Engineer: The target is a DUF3892 domain-containing protein.

Target sequence: MNSAEREEVVAVRKNDEGDIIAFKFATGREVDYKEAQLMAKAEQINNVSVIKGKDGDDHLRSNPDGTKANNLDQLPLF

Starting nanobody: QVQLVESGGGLVQAEGSLRLSCLVSGDIDGSYLLGWYRQAPGKQREFVARILSGTDIYYADSVRGRFTISKDNSKKTLYLQMGSLQPEDTAVYYCRLIDYREYWGQGTQVTVSS

Analyst: All structures and effects on binding here are a prediction model's estimates, not measurements.

Engineer: The first round pairs D56N with I98V, numbering sequentially along each chain. Binder Asp56 in CDR2 forms a salt bridge with target Arg29, and Ile98 in CDR3 rests against target Lys41 and Ala42. How would binding shift?

Analyst: It would likely weaken greatly, so the starting design remains the running best. The variant has no reliable placement on the target. Losing either the charge or some hydrophobic bulk could matter, but this round cannot separate them.

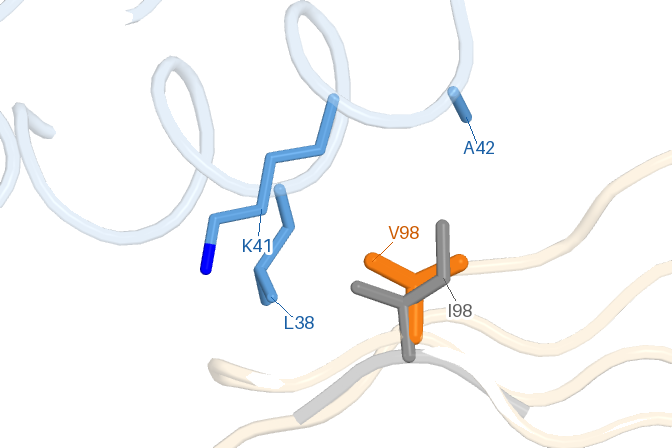
I98V is shown with the old side chain gray, the new one orange, and target Leu38, Lys41 and Ala42 blue. The close-ups each come from a single predicted structure, whose polar contacts are dashed; the discussion ignores those that don't recur across predictions.

Engineer: Binder Ser31 in CDR1 lies against target Lys34. In which direction does S31L move affinity?

Analyst: Downward; predicted affinity drops sharply, and the mutation is discarded. No dependable bound structure emerges. Leucine may be a poor substitute for a hydroxyl-bearing residue beside this charged patch.

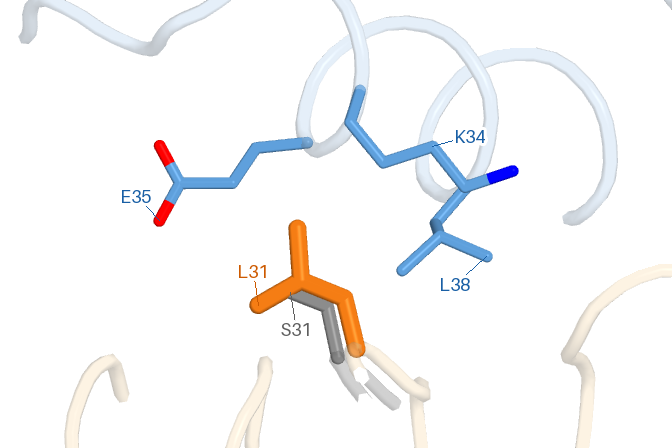
S31L is shown with target Lys34, Glu35 and Leu38.

Engineer: Does the binder attach better with I98V alone, trimming the side chain that meets target Lys41 and Ala42?

Analyst: No, it is predicted to attach far less well, so Ile98 stays. The binding position becomes uncertain. Valine is just one carbon smaller, which suggests a close fit here, and this mutation could by itself account for the first round's loss.

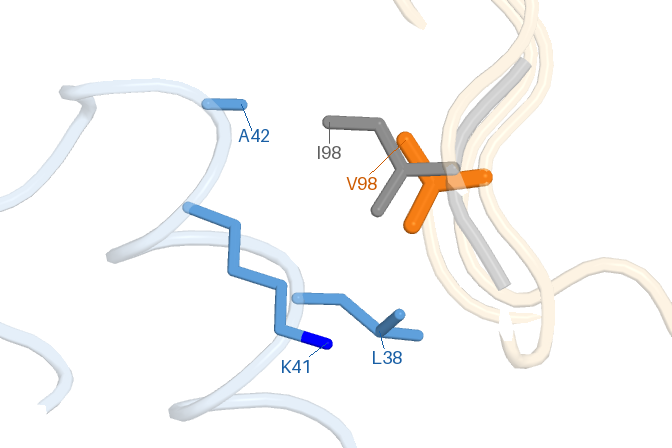
I98V is laid onto the earlier design's pose beside target Leu38, Lys41 and Ala42.

Engineer: Binder Leu33 in CDR1 packs against target Leu38 and Ala42, while Asp99 in CDR3 grazes target Leu38 and Lys41. What would L33R with D99N do to binding?

Analyst: It would probably weaken severely, and neither is kept. There is no trustworthy complex to inspect. Arginine may put a charge on a nonpolar patch, and removing the aspartate may cost attraction to target Lys41, but neither effect is isolated.

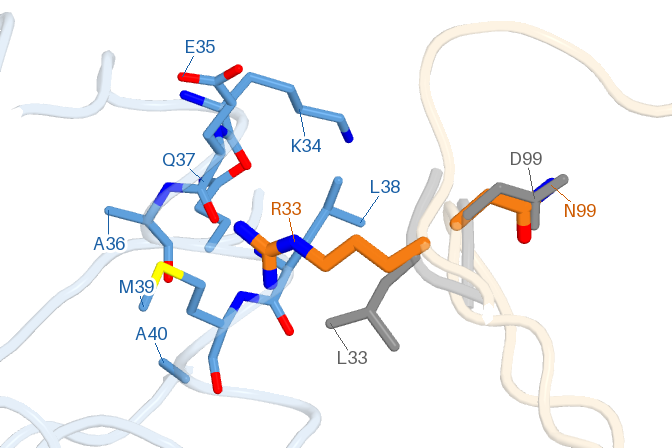
L33R and D99N are laid onto the earlier design's pose beside target residues Lys34 through Ala40.

Engineer: Predict the direction for L33F with E102D. Binder Leu33 again starts on target Leu38 and Ala42, and Glu102 in CDR3 just reaches target Lys41.

Analyst: Upward; affinity likely rises, and this becomes the running best. Binder Phe33 sits against target Ala42 and Gln44, while Asp102 makes no lasting contact. The broad aromatic ring plausibly covers this surface better, though the gain belongs to the pair.

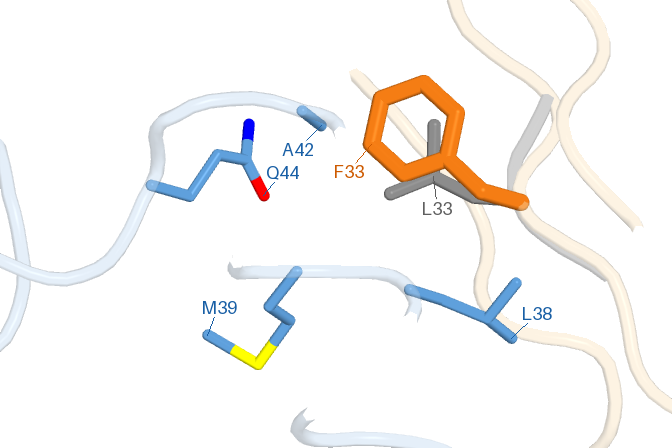
L33F is shown with target Leu38, Met39, Ala42 and Gln44.

Engineer: Binder Gly54 in CDR2 has no consistent contact with the target. Is attachment better after G54R?

Analyst: No, it is expected to be much poorer, so glycine stays. The binder has no settled placement, and contacts don't explain why. Glycine permits backbone angles that other residues resist, and this loop may need them.

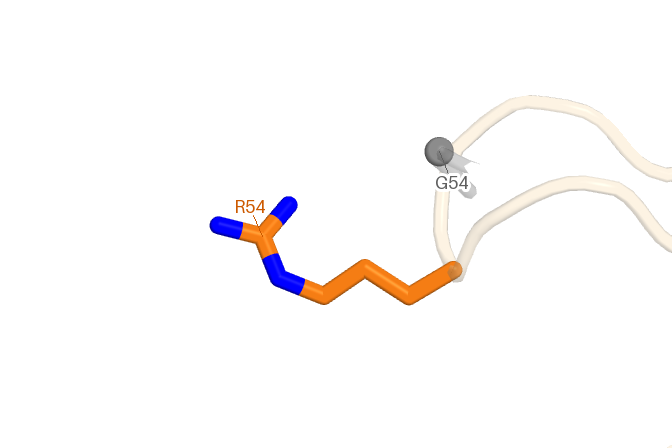
G54R is laid onto the earlier design's pose, with no target residue near enough to draw.

Engineer: In the running best, Ser31 only brushes target Lys34 and Leu38. How would binding respond to S31Y?

Analyst: It would probably not shift, so Ser31 is retained. The tyrosine hydrogen-bonds to target Asp32 and lies against Asp32, Lys34 and Glu35. Its hydroxyl may suit these charged neighbours better than leucine does, but extra contacts need not mean extra affinity, since polar groups give up water to make them.

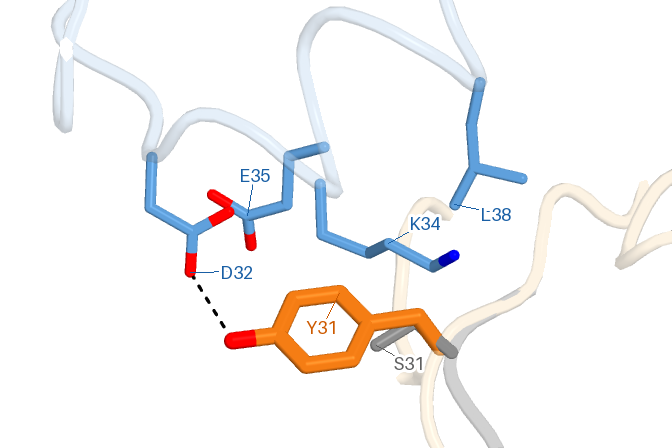
S31Y is shown with target Asp32, Lys34, Glu35 and Leu38.

Engineer: Binder Arg96 in CDR3 lightly touches target Lys41 and Ala42. Which way does R96Y take affinity?

Analyst: Downward; it likely falls steeply, and Arg96 stays. No convincing bound arrangement appears. Such light contacts don't explain the loss; the arginine may instead support the shape of CDR3.

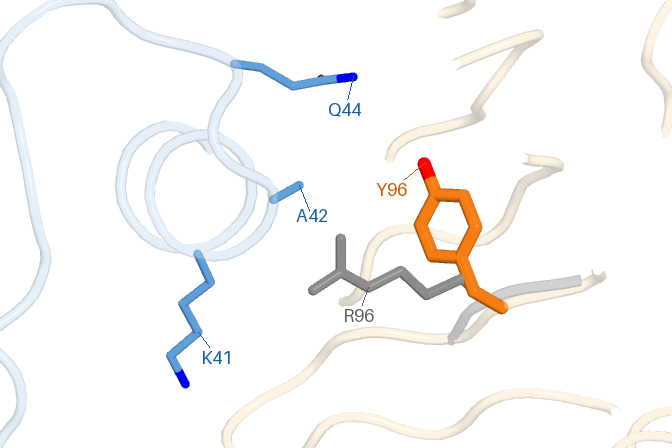
R96Y is laid onto the earlier design's pose beside target Lys41, Ala42 and Gln44.

Engineer: Binder Leu52 in CDR2 nestles against Glu35, Leu38 and Met39 on a target helix. Does L52F improve attachment?

Analyst: No, modelled attachment is far weaker, so leucine is kept. The variant cannot be placed with confidence. Leucine seems to fit among these helix side chains in a way that a larger, rigid ring cannot.

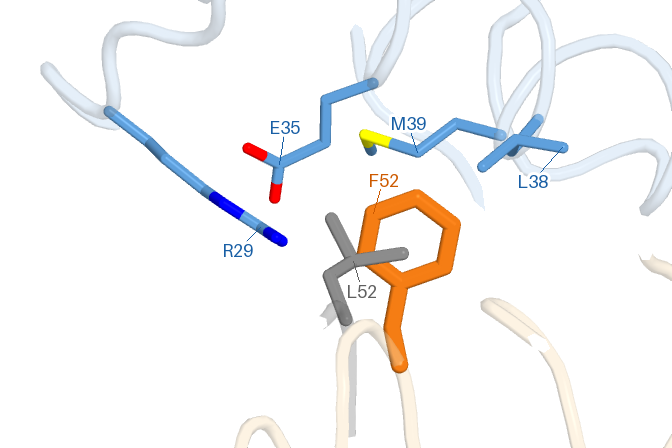
L52F is shown with target Arg29, Glu35, Leu38 and Met39.

Engineer: Binder Tyr100 in CDR3 skims target Lys41. How would binding shift with Y100D?

Analyst: It would probably strengthen, and Y100D joins L33F and E102D in the running best. The aspartate makes only glancing contact with target Lys34 and Lys41. Both are positive, so the likely benefit is electrostatic attraction, which needs no tight packing.

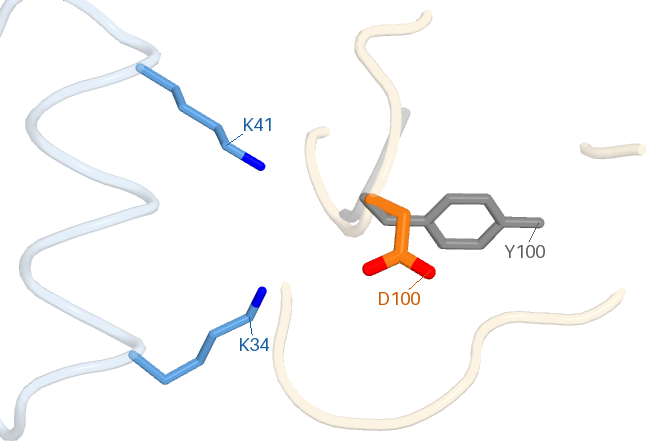
Y100D is shown with target Lys34 and Lys41.

Engineer: Binder Ile57 in CDR2 has marginal contact with target Arg29. Predict the direction for I57L.

Analyst: Neither direction; affinity is likely unchanged, and Ile57 stays. Leucine touches target Arg29 just as faintly, suggesting that the branching of this side chain matters little.

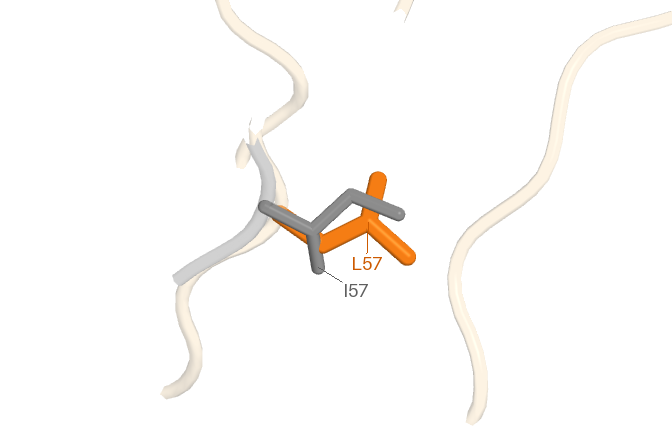
I57L is shown, with no target residue close enough to draw.

Engineer: Does the binder attach better with I57L and R96G together? Its Ile57 grazes target Arg29, and its Arg96 grazes target Lys41 and Ala42.

Analyst: No, it is predicted to attach much less well, and both are dropped. The bound geometry is unresolved. Since I57L alone is neutral, R96G is the likelier cause, perhaps because glycine loosens the base of CDR3.

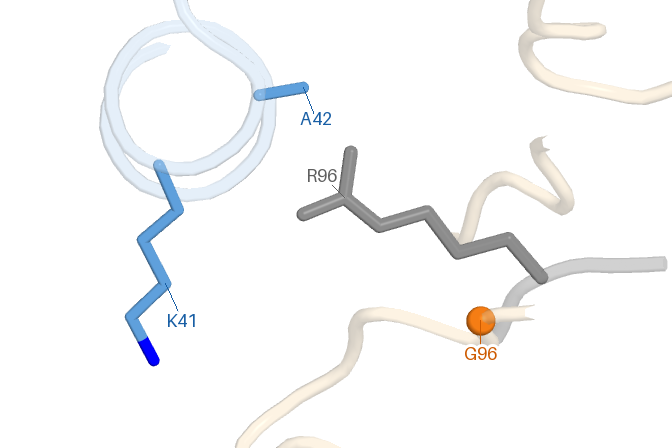
R96G is shown with target Lys41 and Ala42.

Engineer: Binder Phe33 rests on target Ala42 and Gln44, and Arg96 still brushes target Lys41 and Ala42. How would F33Y with R96M affect binding?

Analyst: It would likely weaken greatly, leaving the running best unchanged. No reliable contacts can be read. The added hydroxyl could be hard to accommodate, but every variant so far lacking binder Arg96 fares badly, so either mutation may be responsible.

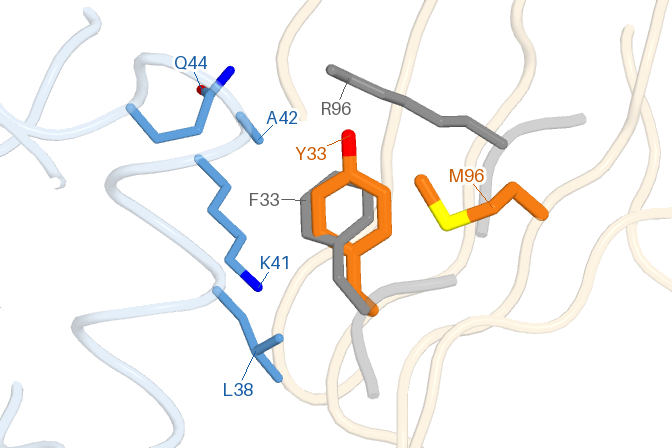
F33Y and R96M are shown with target Leu38, Lys41, Ala42 and Gln44.

Engineer: Binder Ile98 now packs against target Leu38, Lys41 and Ala42. Where does I98F send affinity?

Analyst: Downward; the predicted drop is large, so isoleucine stays. The variant finds no clear seat on the target. With both smaller valine and larger phenylalanine disfavored, this site appears to select for shape as well as hydrophobicity.

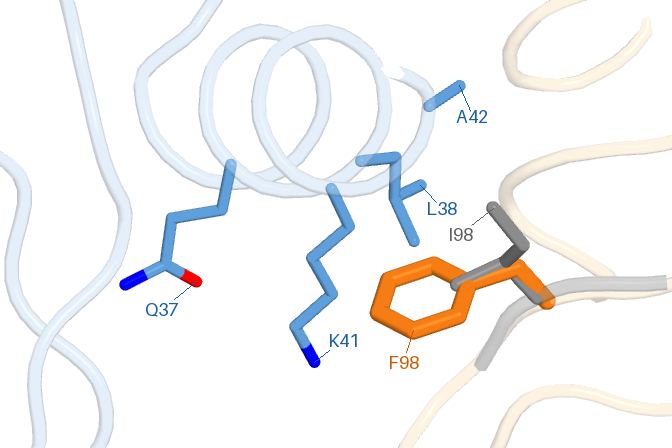
I98F is laid onto the earlier design's pose beside target Gln37, Leu38, Lys41 and Ala42.

Engineer: Binder Arg50 in CDR2 hydrogen-bonds to target Gln44 and sits near target Arg29, another positive charge. Is attachment better after R50S?

Analyst: Yes, it is predicted to be better, and R50S enters the running best. Serine keeps the bond to target Gln44 and probably relieves the repulsion. Binder Tyr58 also loses its hydrogen bond to the backbone of target Glu5, gaining bonds to target Glu7 and Arg29 and packing against Glu7. That rearrangement may contribute too.

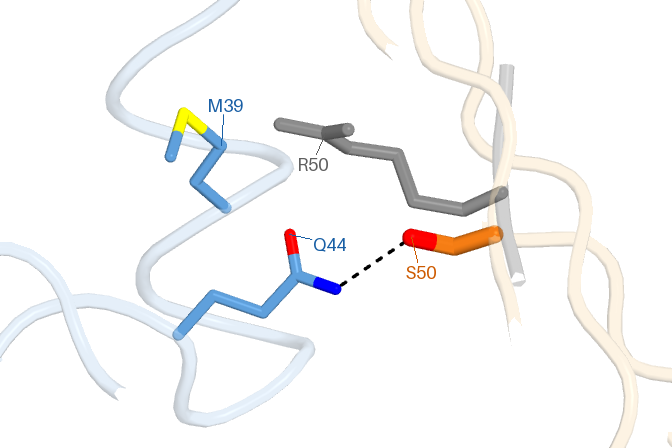
R50S is shown with target Met39 and Gln44.

Engineer: Binder Ser31 skims target Lys34 and Leu38. Binder Tyr58 in CDR2 lies against target Met1, Glu7, Arg29 and Met39, with those hydrogen bonds to Glu7 and Arg29. How would binding shift under S31L plus Y58A?

Analyst: It would probably weaken sharply, so neither is carried forward. The leucine packs against target Lys34 and Leu38, and binder Phe33 gains packing on target Gln44, but the alanine scarcely reaches target Met1 and Arg29. Losing the tyrosine's network is a plausible cause, although S31L alone is also damaging in the starting design.

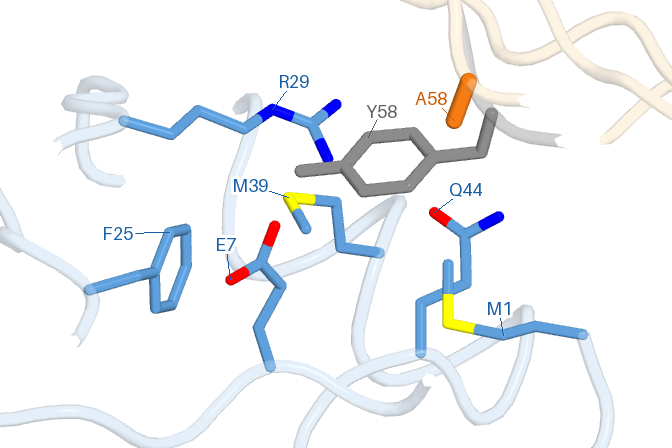
Y58A is shown with target Met1, Glu7, Phe25, Arg29, Met39 and Gln44.

Engineer: Binder Asp56 now only brushes target Arg29 and Val31. Which way does D56N alone move affinity?

Analyst: Neither way; it likely stays about the same, and Asp56 is retained. The asparagine hydrogen-bonds to target Arg29, while binder Ile98 loses its packing on target Leu38 and binder Asp100 comes near the similarly charged target Asp58. These changes may offset one another, and the charge at binder position 56 seems dispensable in this design.

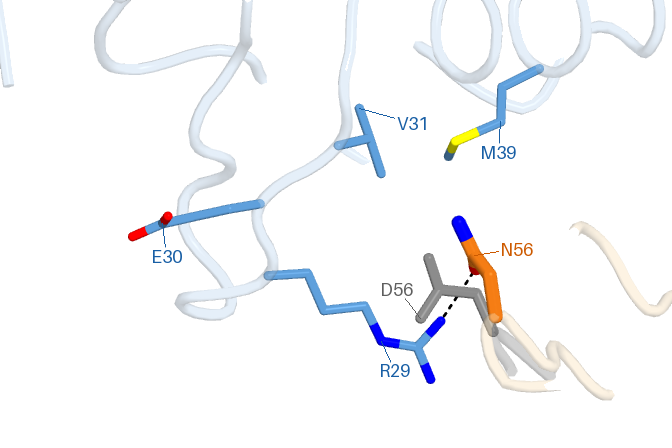
D56N is shown with target Arg29, Glu30, Val31 and Met39.

Engineer: The binder's own Asp29, in CDR1, makes no persistent target contact. Does D29S help it attach?

Analyst: No, computed attachment is far poorer, so the aspartate stays. Serine makes no steady contact either. Binder Phe33 gains packing on target Gln44, but binder Tyr58 loses its hydrogen bond to target Arg29 and its packing on target Glu7 and Met39. The effect looks indirect, perhaps through loop shape or binding angle.

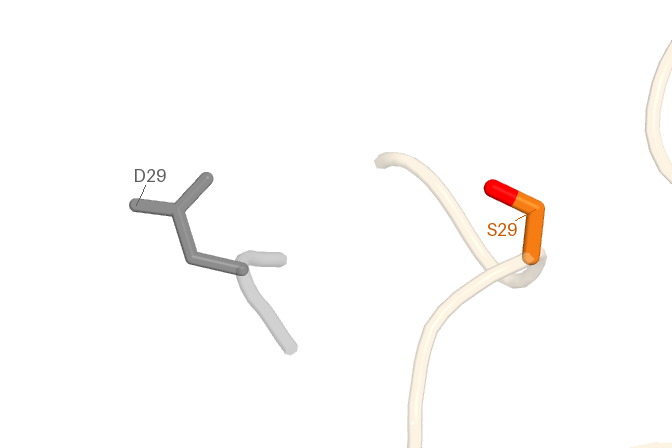
D29S is shown with the old binder laid onto the new pose and no target residue near enough to draw.

Engineer: The backbone of binder Ile57 now hydrogen-bonds to target Arg29. How would binding change with I57P?

Analyst: It would likely weaken, and Ile57 is kept. Proline has no stable target contact. Binder Tyr58 returns to the backbone of target Glu5, giving up its bonds to target Glu7 and Arg29 and its packing on Glu7. Since leucine is tolerated here in an earlier design, proline's constraint on the backbone is the probable cause.

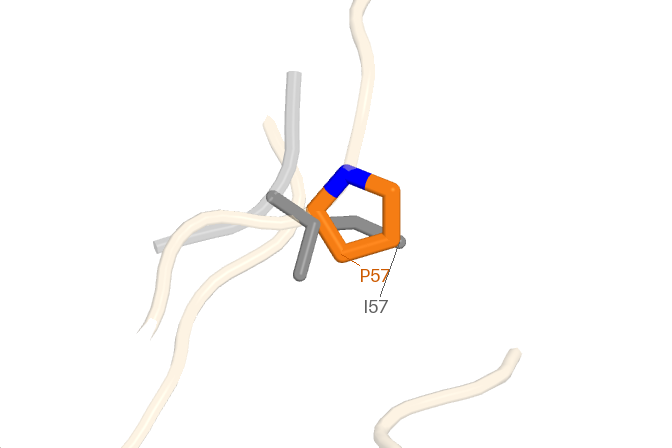
I57P is shown, with no target residue close enough to draw.

Engineer: Which design is best overall?

Analyst: The one carrying L33F, R50S, Y100D and E102D. It is predicted to bind far better than the start, with a confidently modelled interface.

Final sequence: QVQLVESGGGLVQAEGSLRLSCLVSGDIDGSYFLGWYRQAPGKQREFVASILSGTDIYYADSVRGRFTISKDNSKKTLYLQMGSLQPEDTAVYYCRLIDDRDYWGQGTQVTVSS

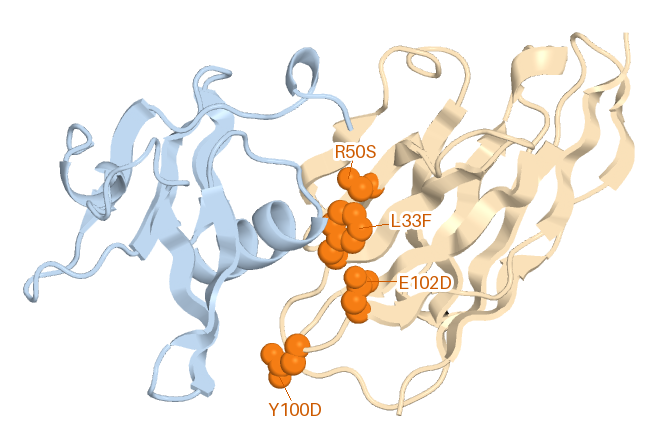
The final complex shows the target in pale blue and the binder in pale orange, with side chains that differ from the start as orange spheres.

Engineer: What does this target want from a binder?

Analyst: The predictions favor closely fitted hydrophobic side chains along its helix: binder Phe33 on target Ala42, Leu52 on target Glu35, Leu38 and Met39, and Ile98 on target Leu38, Lys41 and Ala42. Beside them, binder Tyr58 supplies both aromatic packing and hydrogen bonds to target Glu7 and Arg29. In the framework, binder Phe47 meets target Met1, and binder Asp61 meets target Glu5 despite their like charges.

Around that core, they favor a small polar residue at binder position 50, bonding to target Gln44, and an acidic one at 100, near target Lys34 and Lys41. Further hydrogen bonds link binder Ser53 to target Glu35 and the backbone of binder Ile57 to target Arg29.

In the binder, they disfavor arginine at 50, resizing Ile98, enlarging Leu52, leucine at 31 and proline at 57. They also favor keeping binder Asp29, Gly54 and Arg96, whose replacements are predicted to be costly even though these residues make little or no contact with the target.